Biochemist: The target is an anaerobic regulatory protein of the CRP/FNR transcriptional regulator family, from Sphingobacteriaceae, possibly just one domain of it. The binder is a 79-residue helical miniprotein.

Target: MSLIHKTFAGLLEPALIEEIDQVATLKVFQEGDVIVDFGQYVKMMPLLLQGAIKIMRLDETEGELLLYYLEKGETCTMSIACCVGDKKSEIRALAETESTVAMVPNMYLNTWLSKYASWRNFIMNSYAERMNEMLQAVDSLAFSNMEERIESYLVEKAKLLDDRILTLTHQQIATELNTSRVVVSRLLKKLENEHKIVLLRNEIRVLV

Starting binder: MTFEEFMEYLKEKGFEEEFIELVREIYEIFEEYGYEEEGQEEILRKFNELLKMALNSDPDFLKDVLYAFSRLHFLMMEQ

Modelled complex:
């Protein structure tokens, strides 16, 4: 039984699984590899079979913003929209870990929307999951904890250096706290809105 | 694309008024509550209504629906 069959058995109609197995190209991506990049026309839709994929969009101030992660048996809803709409990608998909992905030519995706109820349900459930993940912030408690961790890190650093004005990049903070630059950037803005810091050009002033 | 431009896009593409109103309601609730738990249940309930409308629509129109969902998600993430 192929990895595609193992992944989608019980989710998709058997006839659809066979079509995916016939037309998809399996690719293995290493951590950090780009699967879909900003501004590209999306010719292939990724179906994640193993690993994890990070979906990013452009942000006006920080360059990139994390939208969500994909897990086994999922696809990127933004990539689907680009595939069916012949539009350039507004997102970047990166392998968060070593990932095995079924790359499906976009010509099949429109046909399957017409032909397979299981495909329509699969796509709609993907959108439902993405909305739920965004709103409920499955990591809501972890997100709150990360805000506290960033605040504590900045306070401790300011004490260590005996200077409330810190020359730190968002990436440096992200690396030290084992998180993404986008998460740090967003939480620093939240801390500034809470009047706990002031964000300066290439500097962070600690107020607490 | 601004939210107002998105609403015009939906009208020009021929989306039903009920669909358009649900999209507006979701966005307005999100603008008020953001990532706060308050409002989440209502947004999810309304989005599930949109998903049901999509499943009952002409399959040939589904691609426009999927684009609309992605655009809504993208706009909500902008603030």
């Amino acid at each position: 039984m192929s990895l595609i069959h193992k992944t989608f058995a019980g989710l998709l109609e058997p006839a659809l699984i066979e079509e995916i197995d016939q037309v998809a190209t399996l690719k293995v991506f290493q951590e950090g590899d780009v699967i879909v990049d900003f501004g590209q026309y999306v010719k292939m839709m990724p179906l994640l079979l193993q690993g994890a994929i990070k979906i990013m969009r452009l942000d006006e101030t920080e360059g990139e913003l994390l939208l969500y992660y994909l897990e086994k048996g999922e696809t990127c809803t933004m990539s689907i929209a680009c595939c069916v709409g012949d539009k350039k990608s507004e997102i970047r998909a990166l392998a968060e870990t070593e990932s095995t992905v079924a790359m499906v030519p976009n010509m099949y995706l429109n046909t399957w929307l017409s032909k397979y109820a299981s495909w329509r349900n699969f796509i709609m459930n993907s959108y439902a999951e993405r909305m739920n993940e965004m709103l409920q912030a499955v990591d809501s408690l972890a997100f709150s904890n990360m805000e506290e961790r960033i605040e504590s890190y900045l306070v401790e650093k300011a004490k260590l250096l005996d200077d409330r004005i810190l020359t730190l990049t968002h990436q440096q903070i992200a690396t030290e706290l084992n998180t993404s630059r986008v998460v740090v950037s967003r939480l620093l803005k939240k801390l500034e809105n809470e009047h706990k810091i002031v964000l300066l050009r290439n500097e962070i002033r600690v107020l607490v | 694309m601004t939210f107002e431009e998105f609403m015009e896009y939906l009208k020009e593409k021929g989306f039903e008024e009920e669909f358009i109103e649900l999209v507006r309601e979701i966005y307005e609730i999100f603008e008020e509550y953001g990532y706060e738990e308050e409002g989440q249940e209502e947004i999810l309930r309304k989005f599930n209504e949109l998903l049901k409308m999509a499943l009952n629509s002409d399959p040939d129109f589904l691609k426009d629906v999927l684009y609309a969902f992605s655009r809504l998600h993208f706009l909500m993430m902008e603030q």

Where does it sit?

Structural biologist: Mainly its third and fourth helices lie against a largely hydrophobic, helical surface that includes the target's Met124, Tyr127, Met131, Met134 and Leu135, with charged Arg57 and Glu90 nearby. All structures and effects here come from a prediction model, and real binding may differ.

Biochemist: Phe47Ser/Leu72Phe: good idea or bad idea for binding?

Structural biologist: Bad idea; predicted binding drops sharply. Phe47, on helix 3, packs against the target's Tyr127, Ala128 and Met131, while Leu72, on helix 4, has no stable contact. The mutant cannot be placed reliably. Small, polar serine probably leaves that greasy patch uncovered, though the two substitutions aren't separated. The starting binder remains the parent sequence.

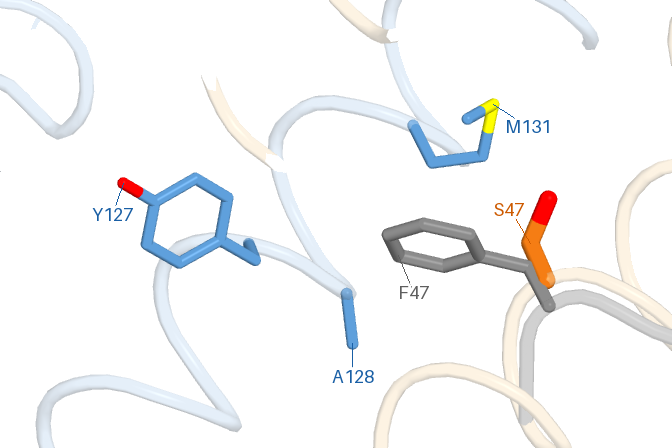
Phe47Ser overlaid on the parent pose by target Tyr127, Ala128 and Met131, with the old side chain gray, the new orange and target residues blue. Throughout, dashed lines are the polar contacts of just the one model drawn; the text counts only contacts that most of the models share.

Biochemist: What's Gln79Leu likely to do to binding?

Structural biologist: Likely enhance it greatly. Neither glutamine nor leucine at the binder's C-terminus touches the target consistently, so the contacts don't explain the gain. This mutant becomes the parent sequence.

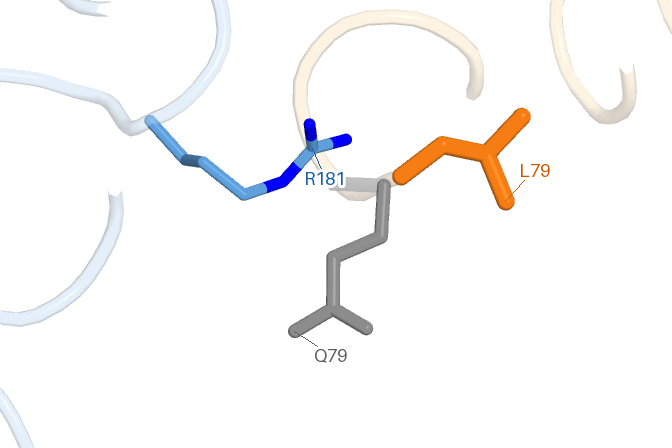
Gln79Leu near target Arg181, with the old binder overlaid on the new pose.

Biochemist: Does Glu78Asp strengthen the binder's hold?

Structural biologist: Yes, in the model it does. Glu78, at the end of helix 4, only grazes the target's Arg57, whereas aspartate forms a salt bridge with it. The shorter side chain seems to position the same charge better. Asp78 carries forward.

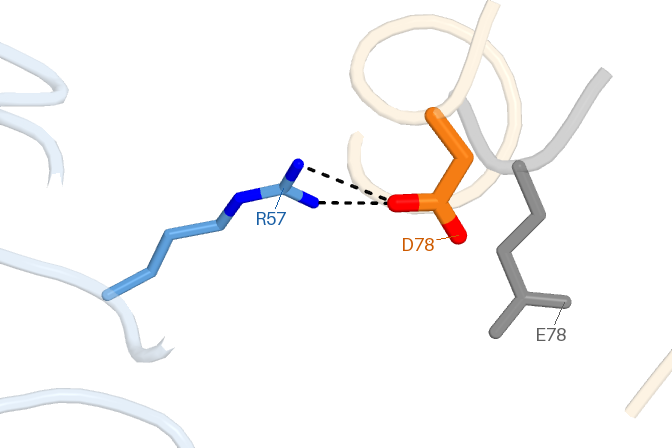
Glu78Asp beside target Arg57.

Biochemist: How does Tyr35Trp/His73Arg look for binding?

Structural biologist: Poor; predicted binding deteriorates badly. Tyr35, in a binder loop, rests on the target's Phe143, Val182 and Arg186, and His73, on helix 4, lies against its Met78, Arg130 and Met134. No dependable pose emerges for the mutant. Tryptophan may be too bulky, or arginine may be repelled by Arg130. We keep the parent sequence.

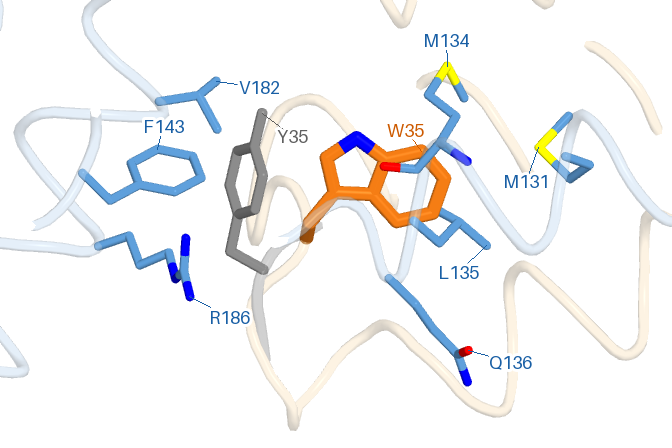
Tyr35Trp overlaid on the parent pose, near target Phe143, Val182 and Arg186.

Biochemist: Is Ile43Tyr/His73Met a good idea or a bad one?

Structural biologist: A bad one, with a steep fall in predicted binding and no trustworthy pose. Ile43, on helix 3, touches the target's Leu135, where a long tyrosine might not fit. Methionine at 73 also gives up the ring that lies against the target's Arg130. Either could be responsible, and neither is kept.

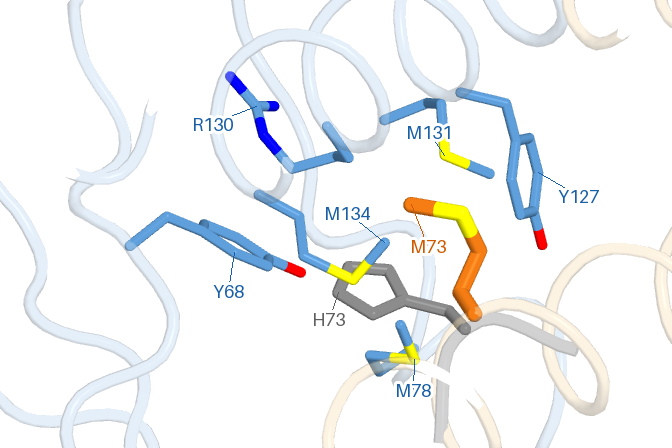
His73Met overlaid on the parent pose, among target Met78, Arg130 and Met134.

Biochemist: What would Leu44Arg do?

Structural biologist: Likely nothing much. Leu44, on helix 3, packs on the target's Asn132 and Leu135. Arginine keeps the Leu135 contact and hydrogen-bonds to Asn132, so its long stem plausibly substitutes for leucine while its tip finds a polar partner. The parent sequence stays.

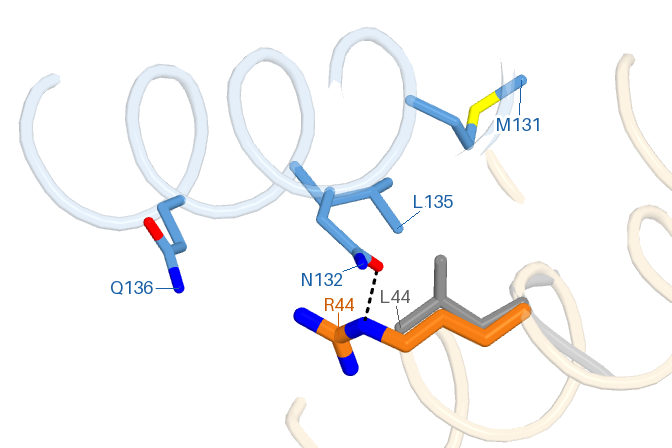
Leu44Arg beside target Asn132 and Leu135.

Biochemist: Does Gln40His/Leu62Phe/Leu66Met/Leu79Pro tighten the grip?

Structural biologist: No, modelled binding gets much weaker. On helix 3, His40 still touches the target's Leu135 but loses glutamine's hydrogen bond to its backbone. Pro79 loses the backbone hydrogen bond that Leu79 makes to the target's Ser180 in the current parent. On helix 4, Phe62 adds contact with the target's Met124 and Met66 with its Ile80, yet binder residues 54, 73 and 74 shed contacts. The missing hydrogen bonds may matter, but no substitution is isolated. All are dropped.

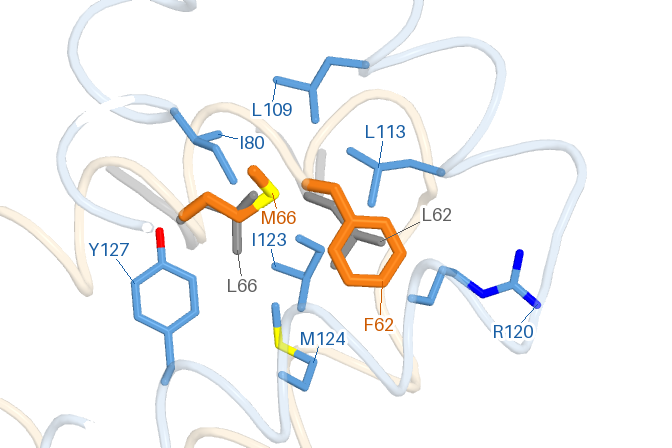
Leu66Met and Leu62Phe near target Ile80, Leu113, Arg120, Met124 and Tyr127.

Biochemist: How about Glu31Lys/Ser70Thr?

Structural biologist: Promising: predicted binding improves. Thr70, on helix 4, keeps serine's hydrogen bond to the target's Tyr127 and adds packing against its Met78 and Ala81. On helix 2, Glu31 has a backbone hydrogen bond to the target's Arg181, while lysine makes no lasting contact. Threonine's extra methyl is an appealing explanation, but the pair shares the credit. Both enter the parent sequence.

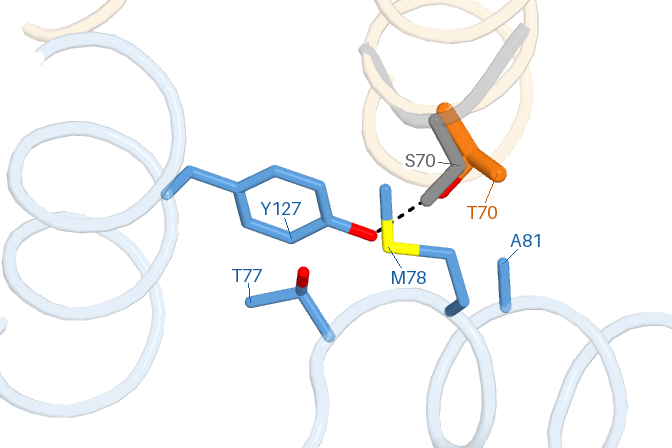
Ser70Thr among target Met78, Ala81 and Tyr127.

Biochemist: Pro59Ile: good or bad for binding?

Structural biologist: Bad; computed binding drops a long way. Both residues touch the target's Ser114, but the binder's Leu62 loses its contact with the target's Arg120. Proline suits the start of a helix, as here in helix 4, so its role may be to set the local shape. It stays.

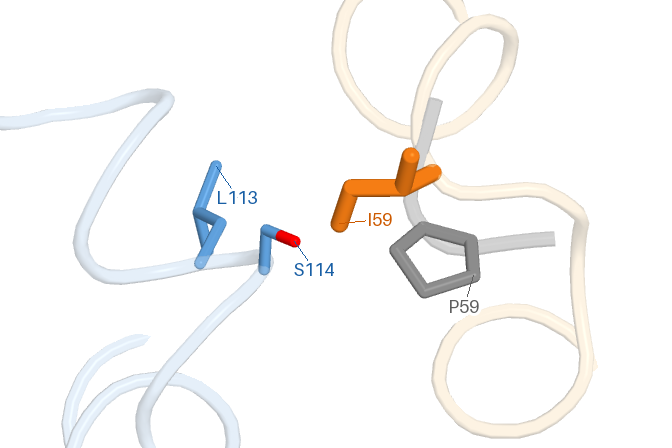
Pro59Ile beside target Leu113 and Ser114.

Biochemist: What's Gly39Ala likely to do?

Structural biologist: Very little, by the prediction. Alanine generally favors helices, but this helix 3 position has no steady contact with the target before or after. We keep glycine.

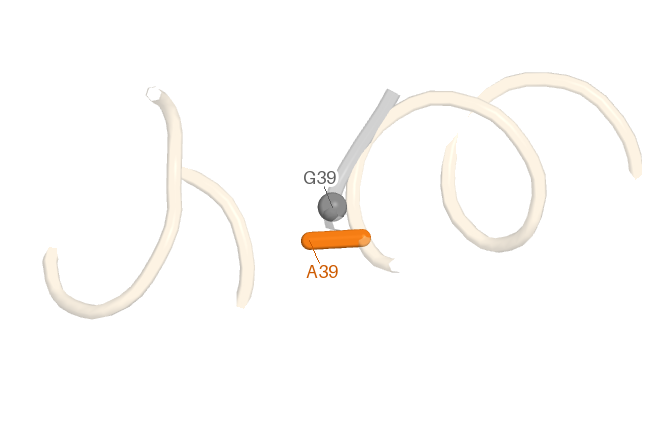
Gly39Ala, with the old binder overlaid on the new pose and no target residue close enough to draw.

Biochemist: Does His73Tyr strengthen binding?

Structural biologist: No, predicted binding stays roughly where it is. Both rings pack on the target's Met78 and Arg130. Tyrosine gives up histidine's packing and backbone hydrogen bond with the target's Met131 but reaches Met134, and the binder's Phe69 picks up the target's Met124. It looks like an even trade, and the parent sequence stands.

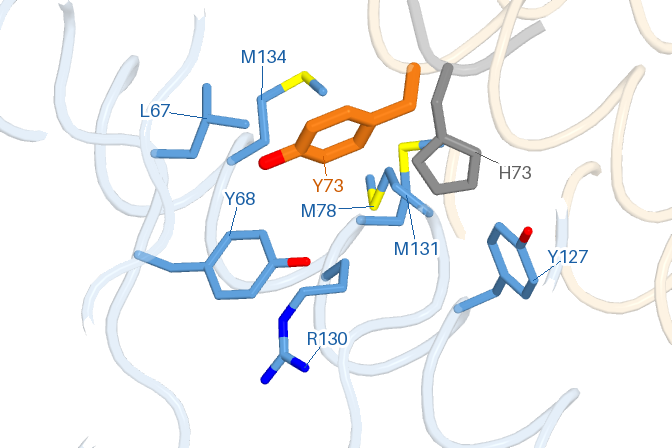
His73Tyr among target Met78, Arg130, Met131 and Met134.

Biochemist: How does Leu44Trp/Phe47Met/Tyr67Met/Phe74Leu look?

Structural biologist: Poor; modelled binding deteriorates severely, and the binder's placement becomes uncertain. The mutant puts a bulky ring beside the target's Asn132 and Leu135 while removing aromatic rings elsewhere: Phe47 from the Tyr127 patch and, on helix 4, Tyr67 from the target's Lys87 and Phe74 from its Arg57, Met78, Glu90 and Ile91. Hydrophobicity without matching shape may not suffice, though I can't single out a cause. None is retained.

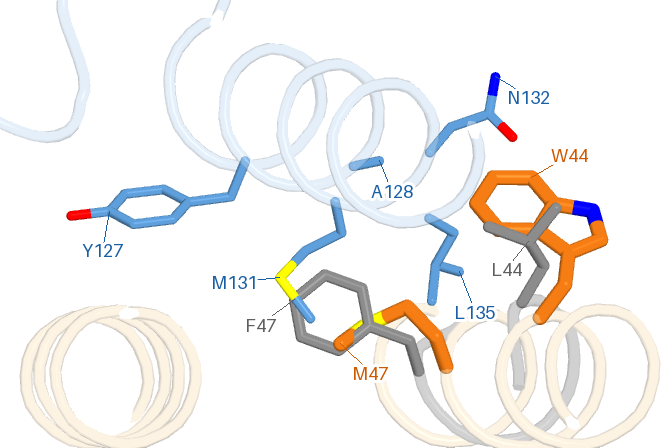
Leu44Trp and Phe47Met near target Tyr127, Met131, Asn132 and Leu135.

Biochemist: And Leu51Phe, good idea or bad?

Structural biologist: Bad; predicted affinity falls heavily. Leu51, on helix 3, fits against the target's Met124 and Ala128. Phenylalanine keeps only Met124, and Phe47, one helical turn away, loses the target's Tyr127 and Ala128. The binder's Phe69 gains Met124, but the bigger ring apparently disturbs its neighbor's packing. Leucine remains.

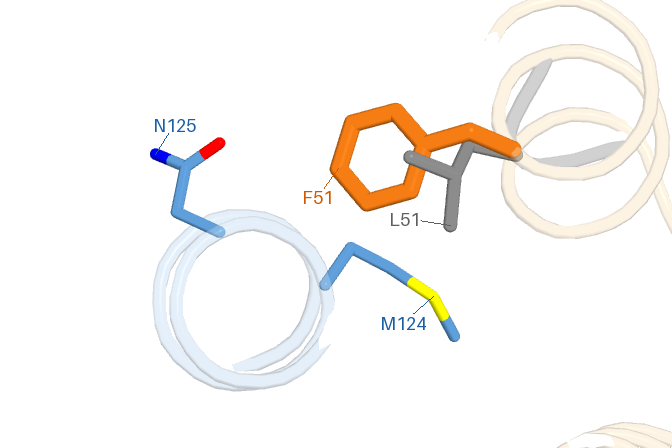
Leu51Phe by target Met124 and Asn125, with the old binder overlaid on the new pose.

Biochemist: What should we expect from Phe74His?

Structural biologist: It likely diminishes binding considerably. Histidine keeps the target's Met78 and Glu90, even hydrogen-bonding to Glu90, but loses Arg57 and Ile91. The binder's His73 also slips off the target's Arg130. Despite the nearby charges, this spot seems to need a nonpolar ring more than a hydrogen bond. Phe74 stays.

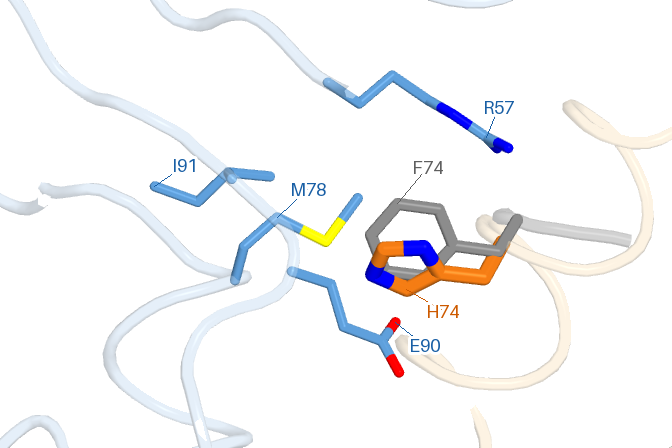
Phe74His among target Arg57, Met78, Glu90 and Ile91.

Biochemist: Does Leu44Asp help the binder hold on?

Structural biologist: No, computed binding gets weaker. Leucine here packs on the target's Met131, Asn132 and Leu135, while aspartate merely brushes Asn132. Since arginine is tolerated, the trouble is probably a short, charged side chain with no stem to cover Leu135. The parent sequence is unchanged.

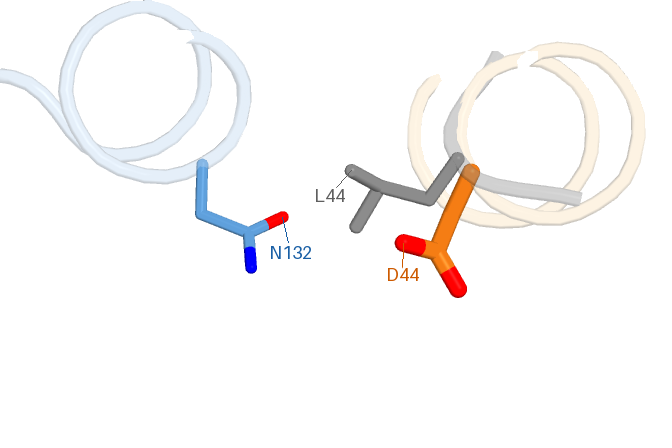
Leu44Asp by target Asn132, with the old binder overlaid on the new pose.

Biochemist: How does Leu44Arg/Leu66Met/His73Tyr/Met77Ala look for binding?

Structural biologist: Promising: the prediction improves. Arg44 again hydrogen-bonds to the target's Asn132. Met66 keeps leucine's contacts with the target's Ile123 and Tyr127 and extends to Ile80, Ala81 and Leu109. Tyr73 trades the target's Met131 for its Leu67, Tyr68 and Met134, while Ala77, on helix 4, largely withdraws from Leu67 and Met134, perhaps making room for the tyrosine. The binder's Phe74 gains a backbone hydrogen bond to the target's Arg57, although Ala54 and Pro59 lose contacts.

Arg44 and Tyr73 are each neutral alone in earlier parents, and Met66 also appears in a much weaker mutant, so the gain belongs to the combination. All four carry forward.

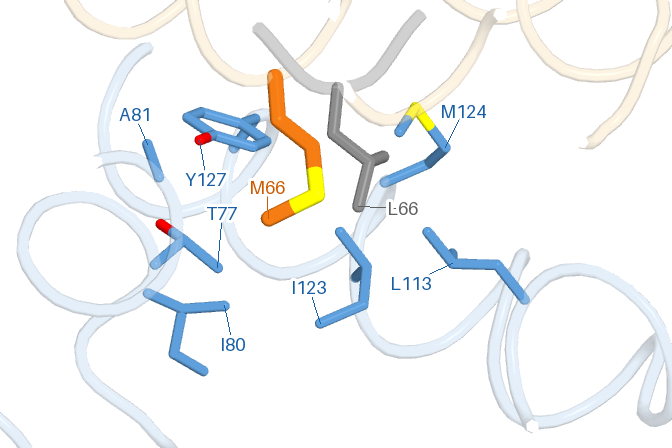
Leu66Met among target Ile80, Ala81, Ile123 and Tyr127.

Biochemist: Which design comes out best overall?

Structural biologist: That last mutant, which is the starting binder with Glu31Lys/Leu44Arg/Leu66Met/Ser70Thr/His73Tyr/Met77Ala/Glu78Asp/Gln79Leu. It is predicted to bind far better than the start, and its interface is modelled with confidence.

Final binder: MTFEEFMEYLKEKGFEEEFIELVREIYEIFKEYGYEEEGQEEIRRKFNELLKMALNSDPDFLKDVMYAFTRLYFLMADL

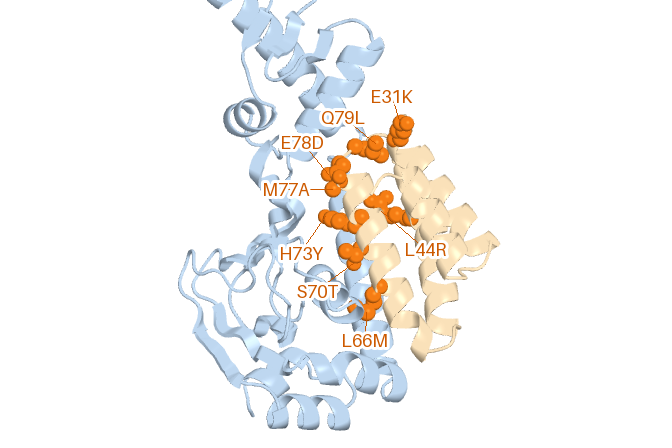
The final complex, with the target pale blue, the binder pale orange and side chains that differ from the start as orange spheres.

Biochemist: So what does this target want from a binder?

Structural biologist: The predictions favor closely fitted hydrophobic side chains with polar contacts around them. On helix 3, that means Phe47 and Leu51 over the target's Met124, Tyr127, Ala128 and Met131, leucine or arginine at 44 against its Leu135, and Gln40 bonding to its backbone. On helix 4, they favor proline at 59, phenylalanine at 74 and aspartate at 78 facing the target's Arg57. Within combinations, they also favor a flexible methionine at 66, threonine at 70 bonding to the target's Tyr127, and tyrosine at 73 with a small residue at 77. Leucine at 79 is strongly preferred to glutamine, without a clear structural reason.

They argue against extra bulk at 51, a polar ring at 74, a short acid at 44 and isoleucine at 59. Less certainly, because those mutants carry several substitutions, they warn against removing the aromatic ring at 47.